A helical tyrosine, flanked by hydrophobic side chains and several acidic ones, marks the site considered here on a DUF2750 domain-containing protein from Flavobacteriaceae. The binder is a helical miniprotein of 79 residues.

Target sequence: MIKNFIKKIIKNDSVYIIEYKDEIAIAESLLFKTDANKPVNVVCFWSDKEQAMKCCNEIWKNYKPNEVCIATFIEDYLVNIYNESFIVGIDFNEKIEGIEADPLDVISELIKELKKHNINLELEYFKNLTDLENQLQKLL

Starting binder: MSREMIKAVIKVVEEELKDFDPLLLFAVQLLIRFARKRGLKAETPEDFRRILRENKEEILAEREAIKEIHKEEFRERRQ

Folding the sequences together gives this model.
């Protein structure tokens, strides 16, 4: 469930990616296709480092886990995923299967959970969570 | 891009789009993508200002296209 992922990464102030030579792991969507009938690109994230490490095999054998804080996850990764028309992969297993999510939904759920716990996340590009939420609503 | 450059580009976007939509971060990232996709050299904040001024209508149209692609992929499937 996306909510469990959101709660865990907020608790730890971290989400994991795997990367090789500054290239983040990208998979092909099992659920979504472009107008050209090609799989949508999925940018992959994990709430658990060990689960991310299990995916460092076969096509990703040279990839290594790196930690990303929640502010960077939102402002650099999720915003860019939306602008590239990609989607988010959440907690994929070693068969490259898991939850595929709308980057805007992930941002929305993060805001809801952060506000629920009165967490004042310091943002670089947005003025605050309310500013981010207002901008997000214009896209939904 | 450095944090200093990002802050400078945010200021450019704020100044040039103040009468439009306040989607500053999405617009900043979109402007950077626009320049890269078209092979435009953008090494200074003034380069980004020029690019935005010269391509404002096209950049805003691209934003709406991205929004429409997103809408078609997710909201229609949720109905």
């Amino acid at each position: 469930m996306i909510k469990n992922f959101i709660k865990k990464i907020i608790k730890n102030d971290s989400v994991y990616i795997i990367e090789y030579k500054d290239e983040i792991a990208i998979a092909e969507s099992l659920l979504f296709k472009t107008d050209a009938n090609k799989p949508v690109n999925v940018v992959c994230f994990w709430s658990d480092k060990e689960q991310a490490m299990k995916c460092c095999n076969e096509i990703w054998k040279n990839y290594k886990p790196n930690e990303v804080c929640i502010a960077t996850f939102i402002e650099d990764y999720l915003v860019n995923i939306y602008n590239e028309s990609f989607i988010v992969g959440i907690d994929f297993n070693e068969k490259i299967e898991g939850i595929e999510a709308d980057p805007l939904d992930v941002i929305s759920e993060l805001i809801k959970e952060l506000k629920k716990h009165n967490i004042n996340l310091e943002l670089e590009y947005f003025k605050n969570l309310t500013d981010l939420e207002n901008q997000l609503q214009k896209l939904l | 891009m450095s944090r200093e450059m990002i802050k400078a580009v945010i200021k450019v976007v704020e100044e040039e789009l103040k009468d439009f939509d306040p989607l500053l971060l999405f617009a900043v990232q979109l402007l950077i993508r626009f320049a890269r996709k078209r092979g435009l050299k953008a090494e200074t904040p003034e380069d980004f200002r020029r690019i935005l001024r010269e391509n404002k209508e096209e950049i805003l149209a691209e934003r709406e296209a991205i929004k429409e692609i997103h809408k078609e992929e997710f909201r229609e499937r949720r109905q």

All structures and effects on binding come from computation rather than measurement.

That tyrosine, target Tyr82, meets Phe26 from the binder's second helix and Ile66 and His70 from its third. The binder's first helix lies against target Glu124 and Tyr125, and the loop after it reaches target Gln135 and Lys138. Each candidate is made by mutating the baseline, the best binder so far, and is compared with it.

## Candidate 1: Leu24Glu/Arg75Phe

With Leu24Glu in helix 2 and Arg75Phe in helix 3, the modelled interface deteriorates sharply. In the baseline, Leu24 makes a backbone hydrogen bond to target Gln135, and Arg75 rests on target Leu140. The variant cannot be placed reliably, so the loss cannot be traced to either mutation.

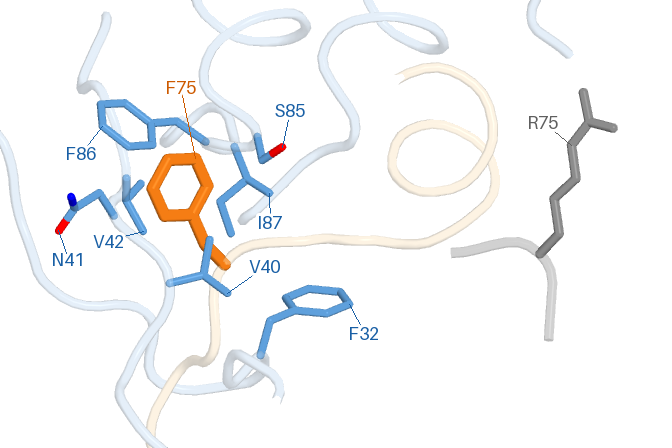
Arg75Phe, overlaid on the baseline pose near target Phe32, Val40 and Ile87, with the old side chain gray, the new one orange and target residues blue. Each close-up shows one of several predicted models, with close polar atoms joined by dashes; some don't hold up in repeat predictions, and the text doesn't count them.

## Candidate 2: His70Tyr

His70Tyr, in helix 3, gives a far poorer predicted binder. The histidine lies against target Tyr82, Asp102 and Leu104 and hydrogen-bonds to the aspartate. No dependable pose emerges with tyrosine, whose longer side chain may not fit where the compact imidazole does.

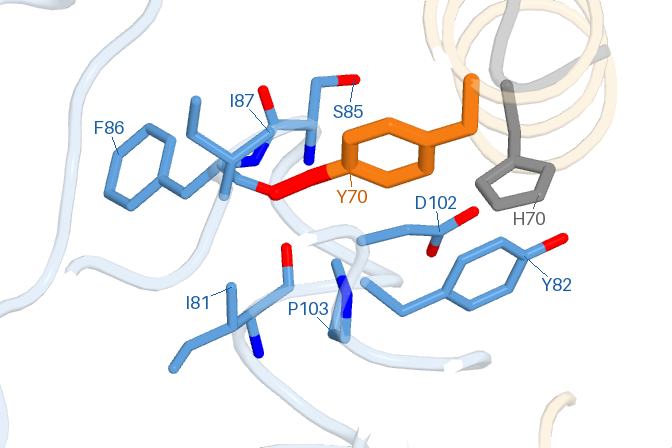
His70Tyr beside target Tyr82, Ser85 and Asp102.

## Candidate 3: Leu25Ile/Arg77Trp

Leu25Ile/Arg77Trp ranks lower than the baseline. Leu25 in helix 2 nestles among target Glu75, Val79, Tyr125 and Phe126, while Arg77 in helix 3 touches target Phe32. Either the β-branched isoleucine or the bulky tryptophan could disturb this packing, but the variant's pose is too uncertain to tell.

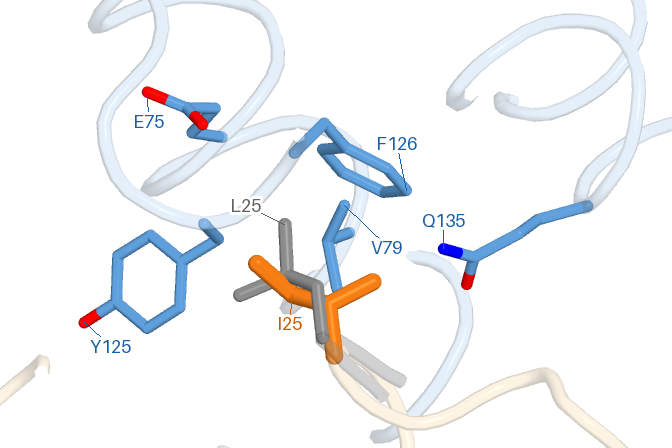
Leu25Ile among target Glu75, Val79, Tyr125 and Phe126.

## Candidate 4: Arg33Gly

The modelled interface improves with Arg33Gly in helix 2. Glycine gives up the arginine's salt bridge to target Glu84, but binder Gln29 gains a hydrogen bond to target Asp76, and binder Leu30 now meets target Asn83. Removing the long side chain may let the helix settle more favorably. Arg33Gly is carried forward.

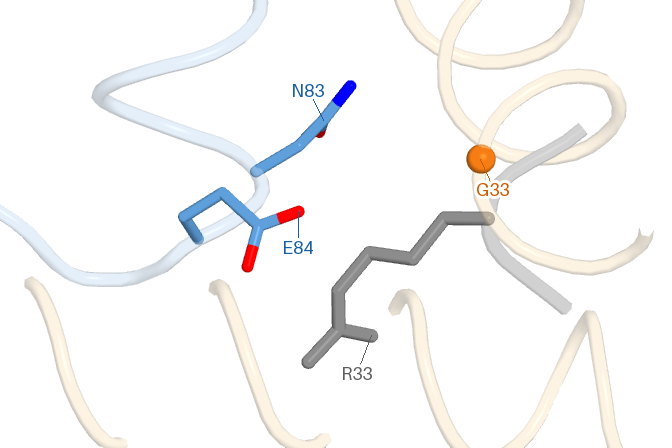
Arg33Gly opposite target Asn83 and Glu84.

## Candidate 5: Asp21Gln

Asp21Gln, in the loop before helix 2, comes out behind in the prediction. The aspartate forms a salt bridge with target Lys138, whereas neutral glutamine finds no lasting partner, and binder Leu23 also loses touch with that lysine. The charge pair probably helps hold the loop in place.

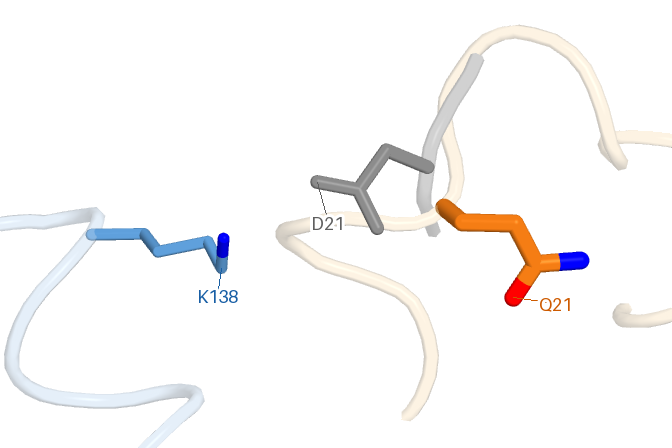
Asp21Gln near target Lys138.

## Candidate 6: Ile69Asn

Ile69Asn, in helix 3, leaves the ranking essentially unchanged. Both side chains only graze target Ser85, so a neutral polar residue presumably has little packing to disrupt. The mutation is not retained.

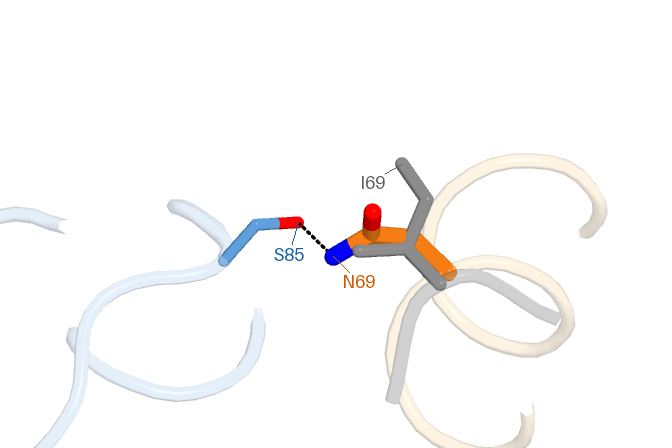
Ile69Asn next to target Ser85.

## Candidate 7: Leu23Tyr/Ile66Lys

Leu23Tyr/Ile66Lys is a poorer predicted binder. In the loop, Tyr23 adds a hydrogen bond to the backbone of target Lys138 but lacks leucine's contact with target Gln135. In helix 3, Lys66 bonds to the backbone of target Asn83 but lacks isoleucine's contact with target Tyr82. Binder Phe26 also loses its backbone hydrogen bond to that asparagine. The new bonds apparently fail to repay these losses, though neither mutation is tested alone.

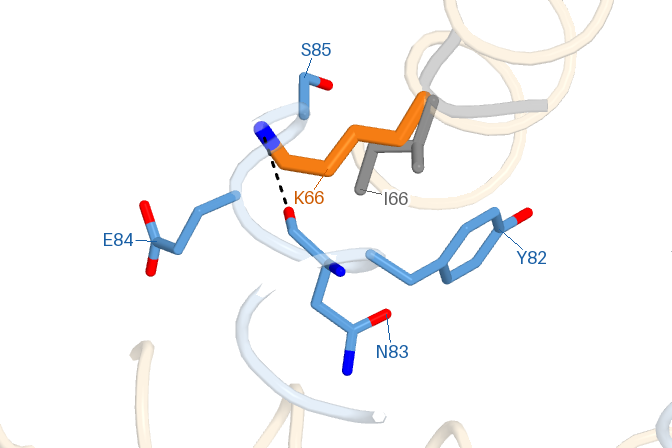
Ile66Lys alongside target Tyr82 and Asn83.

## Candidate 8: Ile6Arg/Lys37Leu

Ile6Arg/Lys37Leu comes out about level in the prediction. In helix 1, Arg6 keeps isoleucine's contact with target Tyr125, hydrogen-bonds to it and forms a salt bridge with target Glu124. In helix 2, Leu37 forfeits lysine's salt bridge to target Glu84, and binder Leu30 leaves target Asn83. Gains and losses may cancel, and the baseline stands.

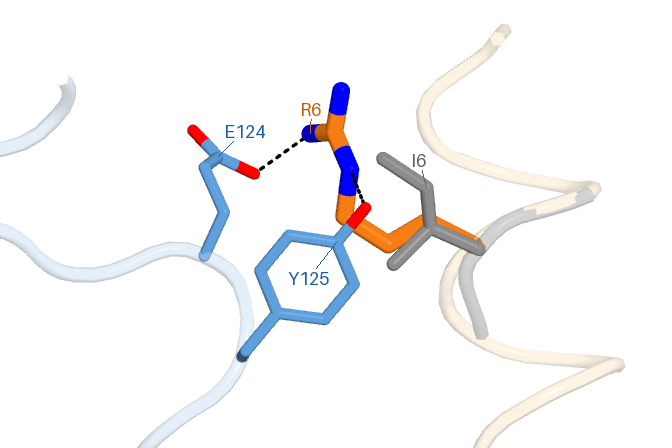
Ile6Arg with target Glu124 and Tyr125.

## Candidate 9: His70Leu

His70Leu ranks far lower. Leucine could in principle pack against target Tyr82 and Leu104, but it cannot replace the hydrogen bond to target Asp102, and the binder has no well-defined pose. Hydrophobicity alone seems insufficient in this partly polar niche.

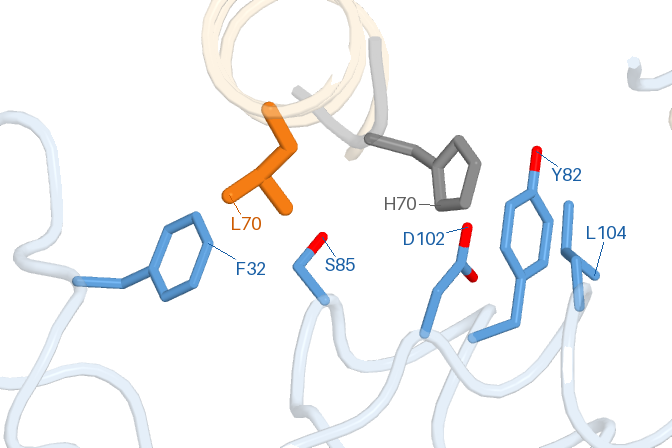
His70Leu, overlaid on the baseline pose, with target Tyr82, Asp102 and Leu104.

## Candidate 10: Phe26Tyr

With Phe26Tyr in helix 2, the design falls far behind in the prediction. Phenylalanine occupies a pocket lined by target Val79, Tyr82, Leu104, Phe126 and Leu139. The variant has no reliable placement, plausibly because this largely nonpolar pocket offers the added hydroxyl neither room nor a partner.

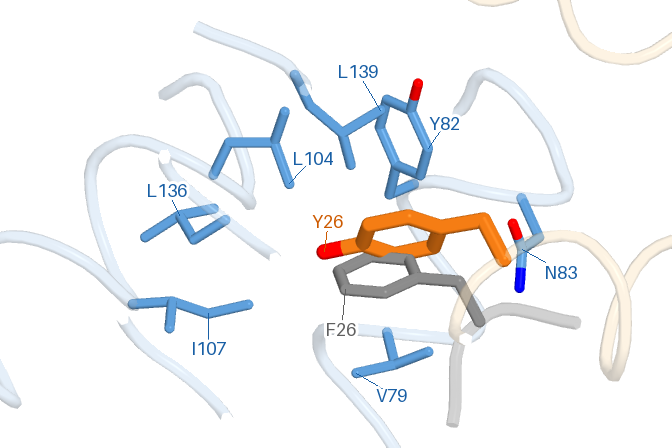
Phe26Tyr amid target Val79, Tyr82, Leu104 and Leu139.

## Candidate 11: Phe26Leu

Phe26Leu yields a poorer predicted binder, though the drop is smaller than with tyrosine. Leucine still touches target Val79 and Tyr82 but no longer reaches Leu104, Phe126 or Leu139, suggesting an underfilled pocket. Binder Gln29 and Phe74 also lose their packing against target Asn80 and Asp102, respectively.

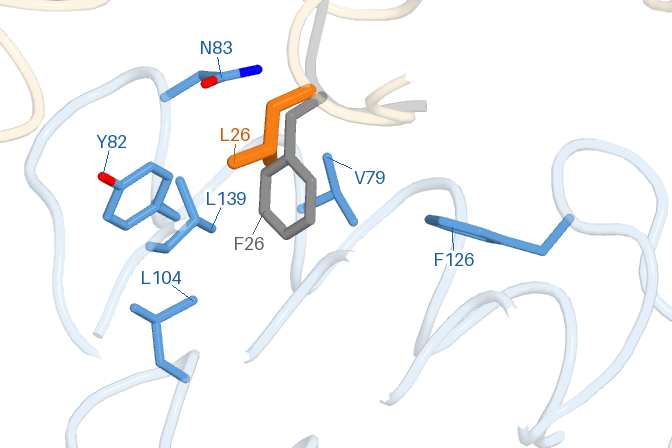
Phe26Leu with target Val79, Tyr82, Leu104, Phe126 and Leu139.

## Candidate 12: Lys67Thr

Lys67Thr, in helix 3, makes no appreciable difference to the ranking. Lysine lies against target Leu139, while the shorter threonine merely brushes target Tyr82, and binder Pro22 replaces Leu23 against target Lys138. The contact made by Lys67 appears dispensable, but the baseline is kept.

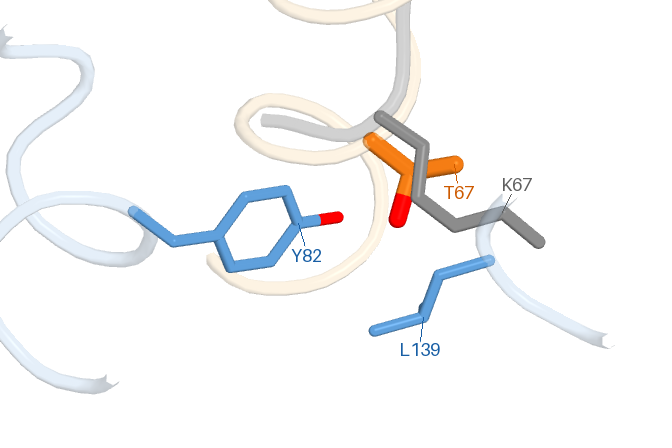
Lys67Thr near target Tyr82 and Leu139.

## Candidate 13: Ile69Glu

The modelled interface deteriorates with Ile69Glu. Glutamate packs against and hydrogen-bonds to target Ser85, which isoleucine hardly reaches, so the contacts do not explain the result. Since neutral asparagine is tolerated here, the cost may lie in bringing negative charge toward an acidic surface.

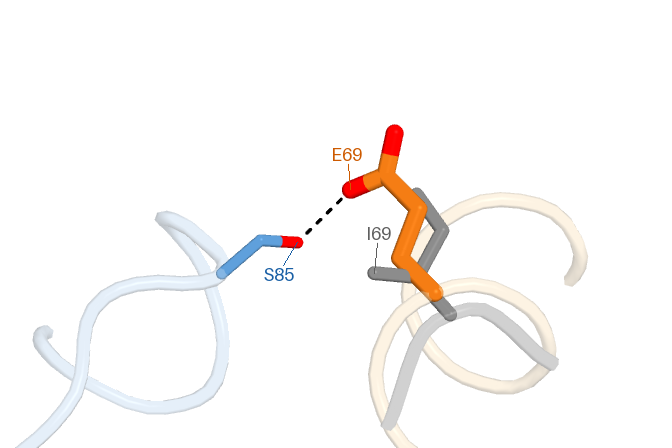
Ile69Glu beside target Ser85.

## Candidate 14: Val28Ala

Val28Ala, in helix 2, gives a far better predicted binder. Valine's contact with target Tyr125 disappears and the binder shifts, bringing its Lys7 against target Tyr125 and into a salt bridge with Glu124. In exchange, binder Leu23 leaves target Gln135, and binder Leu24 and Gln29 lose hydrogen bonds to target Gln135 and Glu75, respectively. The valine may have obstructed a better seating of helix 1. Val28Ala joins Arg33Gly in the baseline.

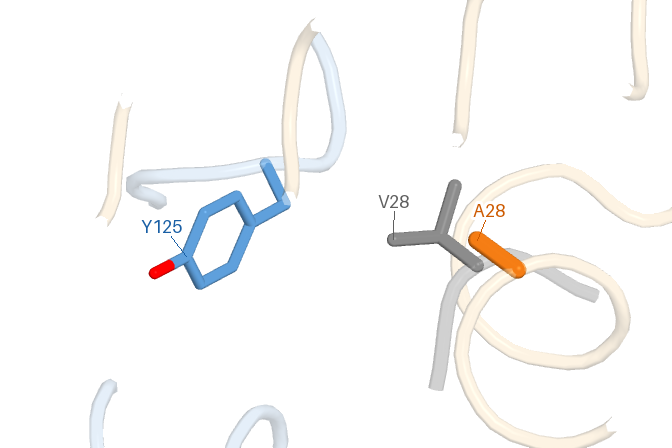
Val28Ala opposite target Tyr125.

## Candidate 15: His70Val

His70Val comes out far behind in the prediction. In the current baseline, histidine hydrogen-bonds to both target Asp102 and the backbone of target Tyr82, and also touches Ser85 and Pro103 there. Valine's side chain can make neither bond, and no trustworthy pose results. Together with the tyrosine and leucine variants, this suggests that both histidine's shape and its polarity matter.

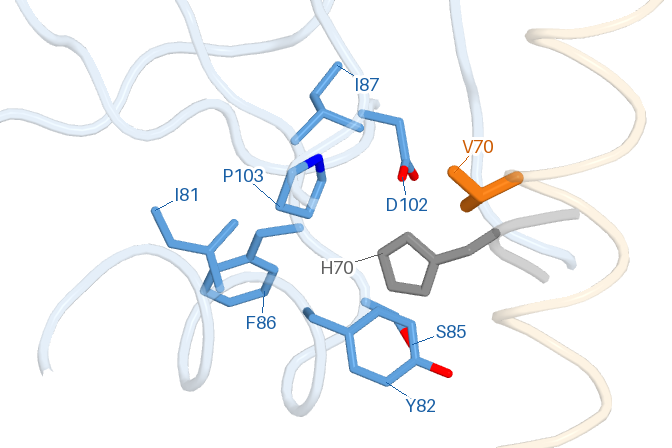
His70Val, overlaid on the baseline pose, among target Tyr82, Ser85, Asp102 and Pro103.

## Candidate 16: Phe74Gln

With Phe74Gln in helix 3, the modelled interface deteriorates greatly. The ring covers target Phe32, Val40, Ser85, Ile87 and Asp102, whereas glutamine only skims target Asp102 and Asp105. The binder shifts and, despite some new packing elsewhere, loses the salt bridge from its Asp21 to target Lys138. The aromatic ring probably anchors this end of the helix.

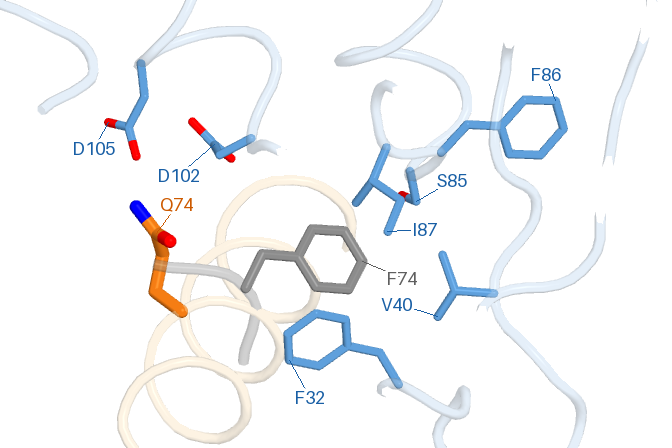
Phe74Gln facing target Phe32, Val40, Ile87 and Asp102.

## Candidate 17: Leu23Ala/Arg63Met

Leu23Ala/Arg63Met ranks higher and becomes the baseline. In the loop, Ala23 keeps leucine's contact with target Leu139 and trades target Lys138 for Gln135. Binder Pro22 and Leu24 gain backbone hydrogen bonds to target Lys138 and Gln135, respectively, the latter in place of a packing contact, and binder Arg3 reaches target Tyr125. Position 63 in helix 3 makes no persistent contact before or after. A smaller side chain may let the loop approach more closely, but the two mutations' contributions cannot be separated.

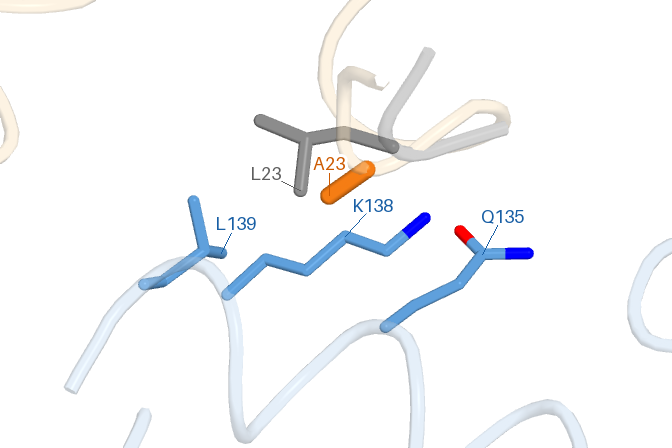
Leu23Ala beside target Gln135, Lys138 and Leu139.

## The resulting design

The best design overall is Leu23Ala/Val28Ala/Arg33Gly/Arg63Met, which ranks far above the start and has a confidently predicted interface.

Final binder: MSREMIKAVIKVVEEELKDFDPALLFAAQLLIGFARKRGLKAETPEDFRRILRENKEEILAEMEAIKEIHKEEFRERRQ

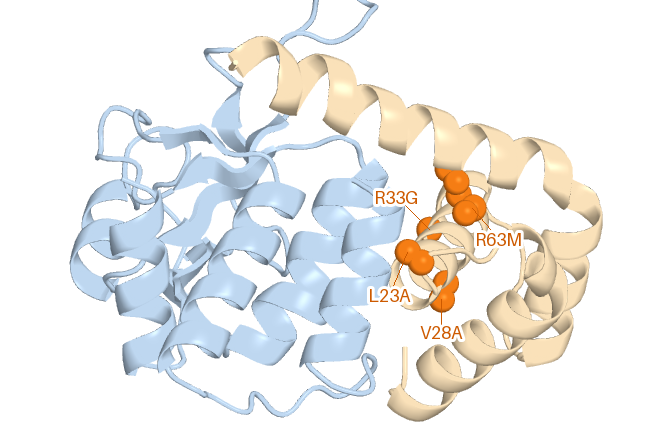
The final complex, with the target pale blue, the binder pale orange and side chains that differ from the start as orange spheres.

The predictions favor an interface built on three binder residues: Phe26 filling the nonpolar pocket beside target Tyr82, His70 hydrogen-bonding to that tyrosine's backbone and to target Asp102, and Phe74 covering the patch around target Phe32 and Ile87. They also favor an acidic residue at binder position 21, opposite target Lys138.

Around these anchors, the predictions prefer small side chains that seem to let the binder settle: alanine at 28, glycine at 33 and, less certainly, alanine at 23, tested only alongside Met63. Threonine at 67 and asparagine at 69 are tolerated. The changes to avoid, on this computed evidence, are a hydroxyl or a shorter side chain at 26, tyrosine or an aliphatic residue at 70, a polar amide at 74 and negative charge at 69.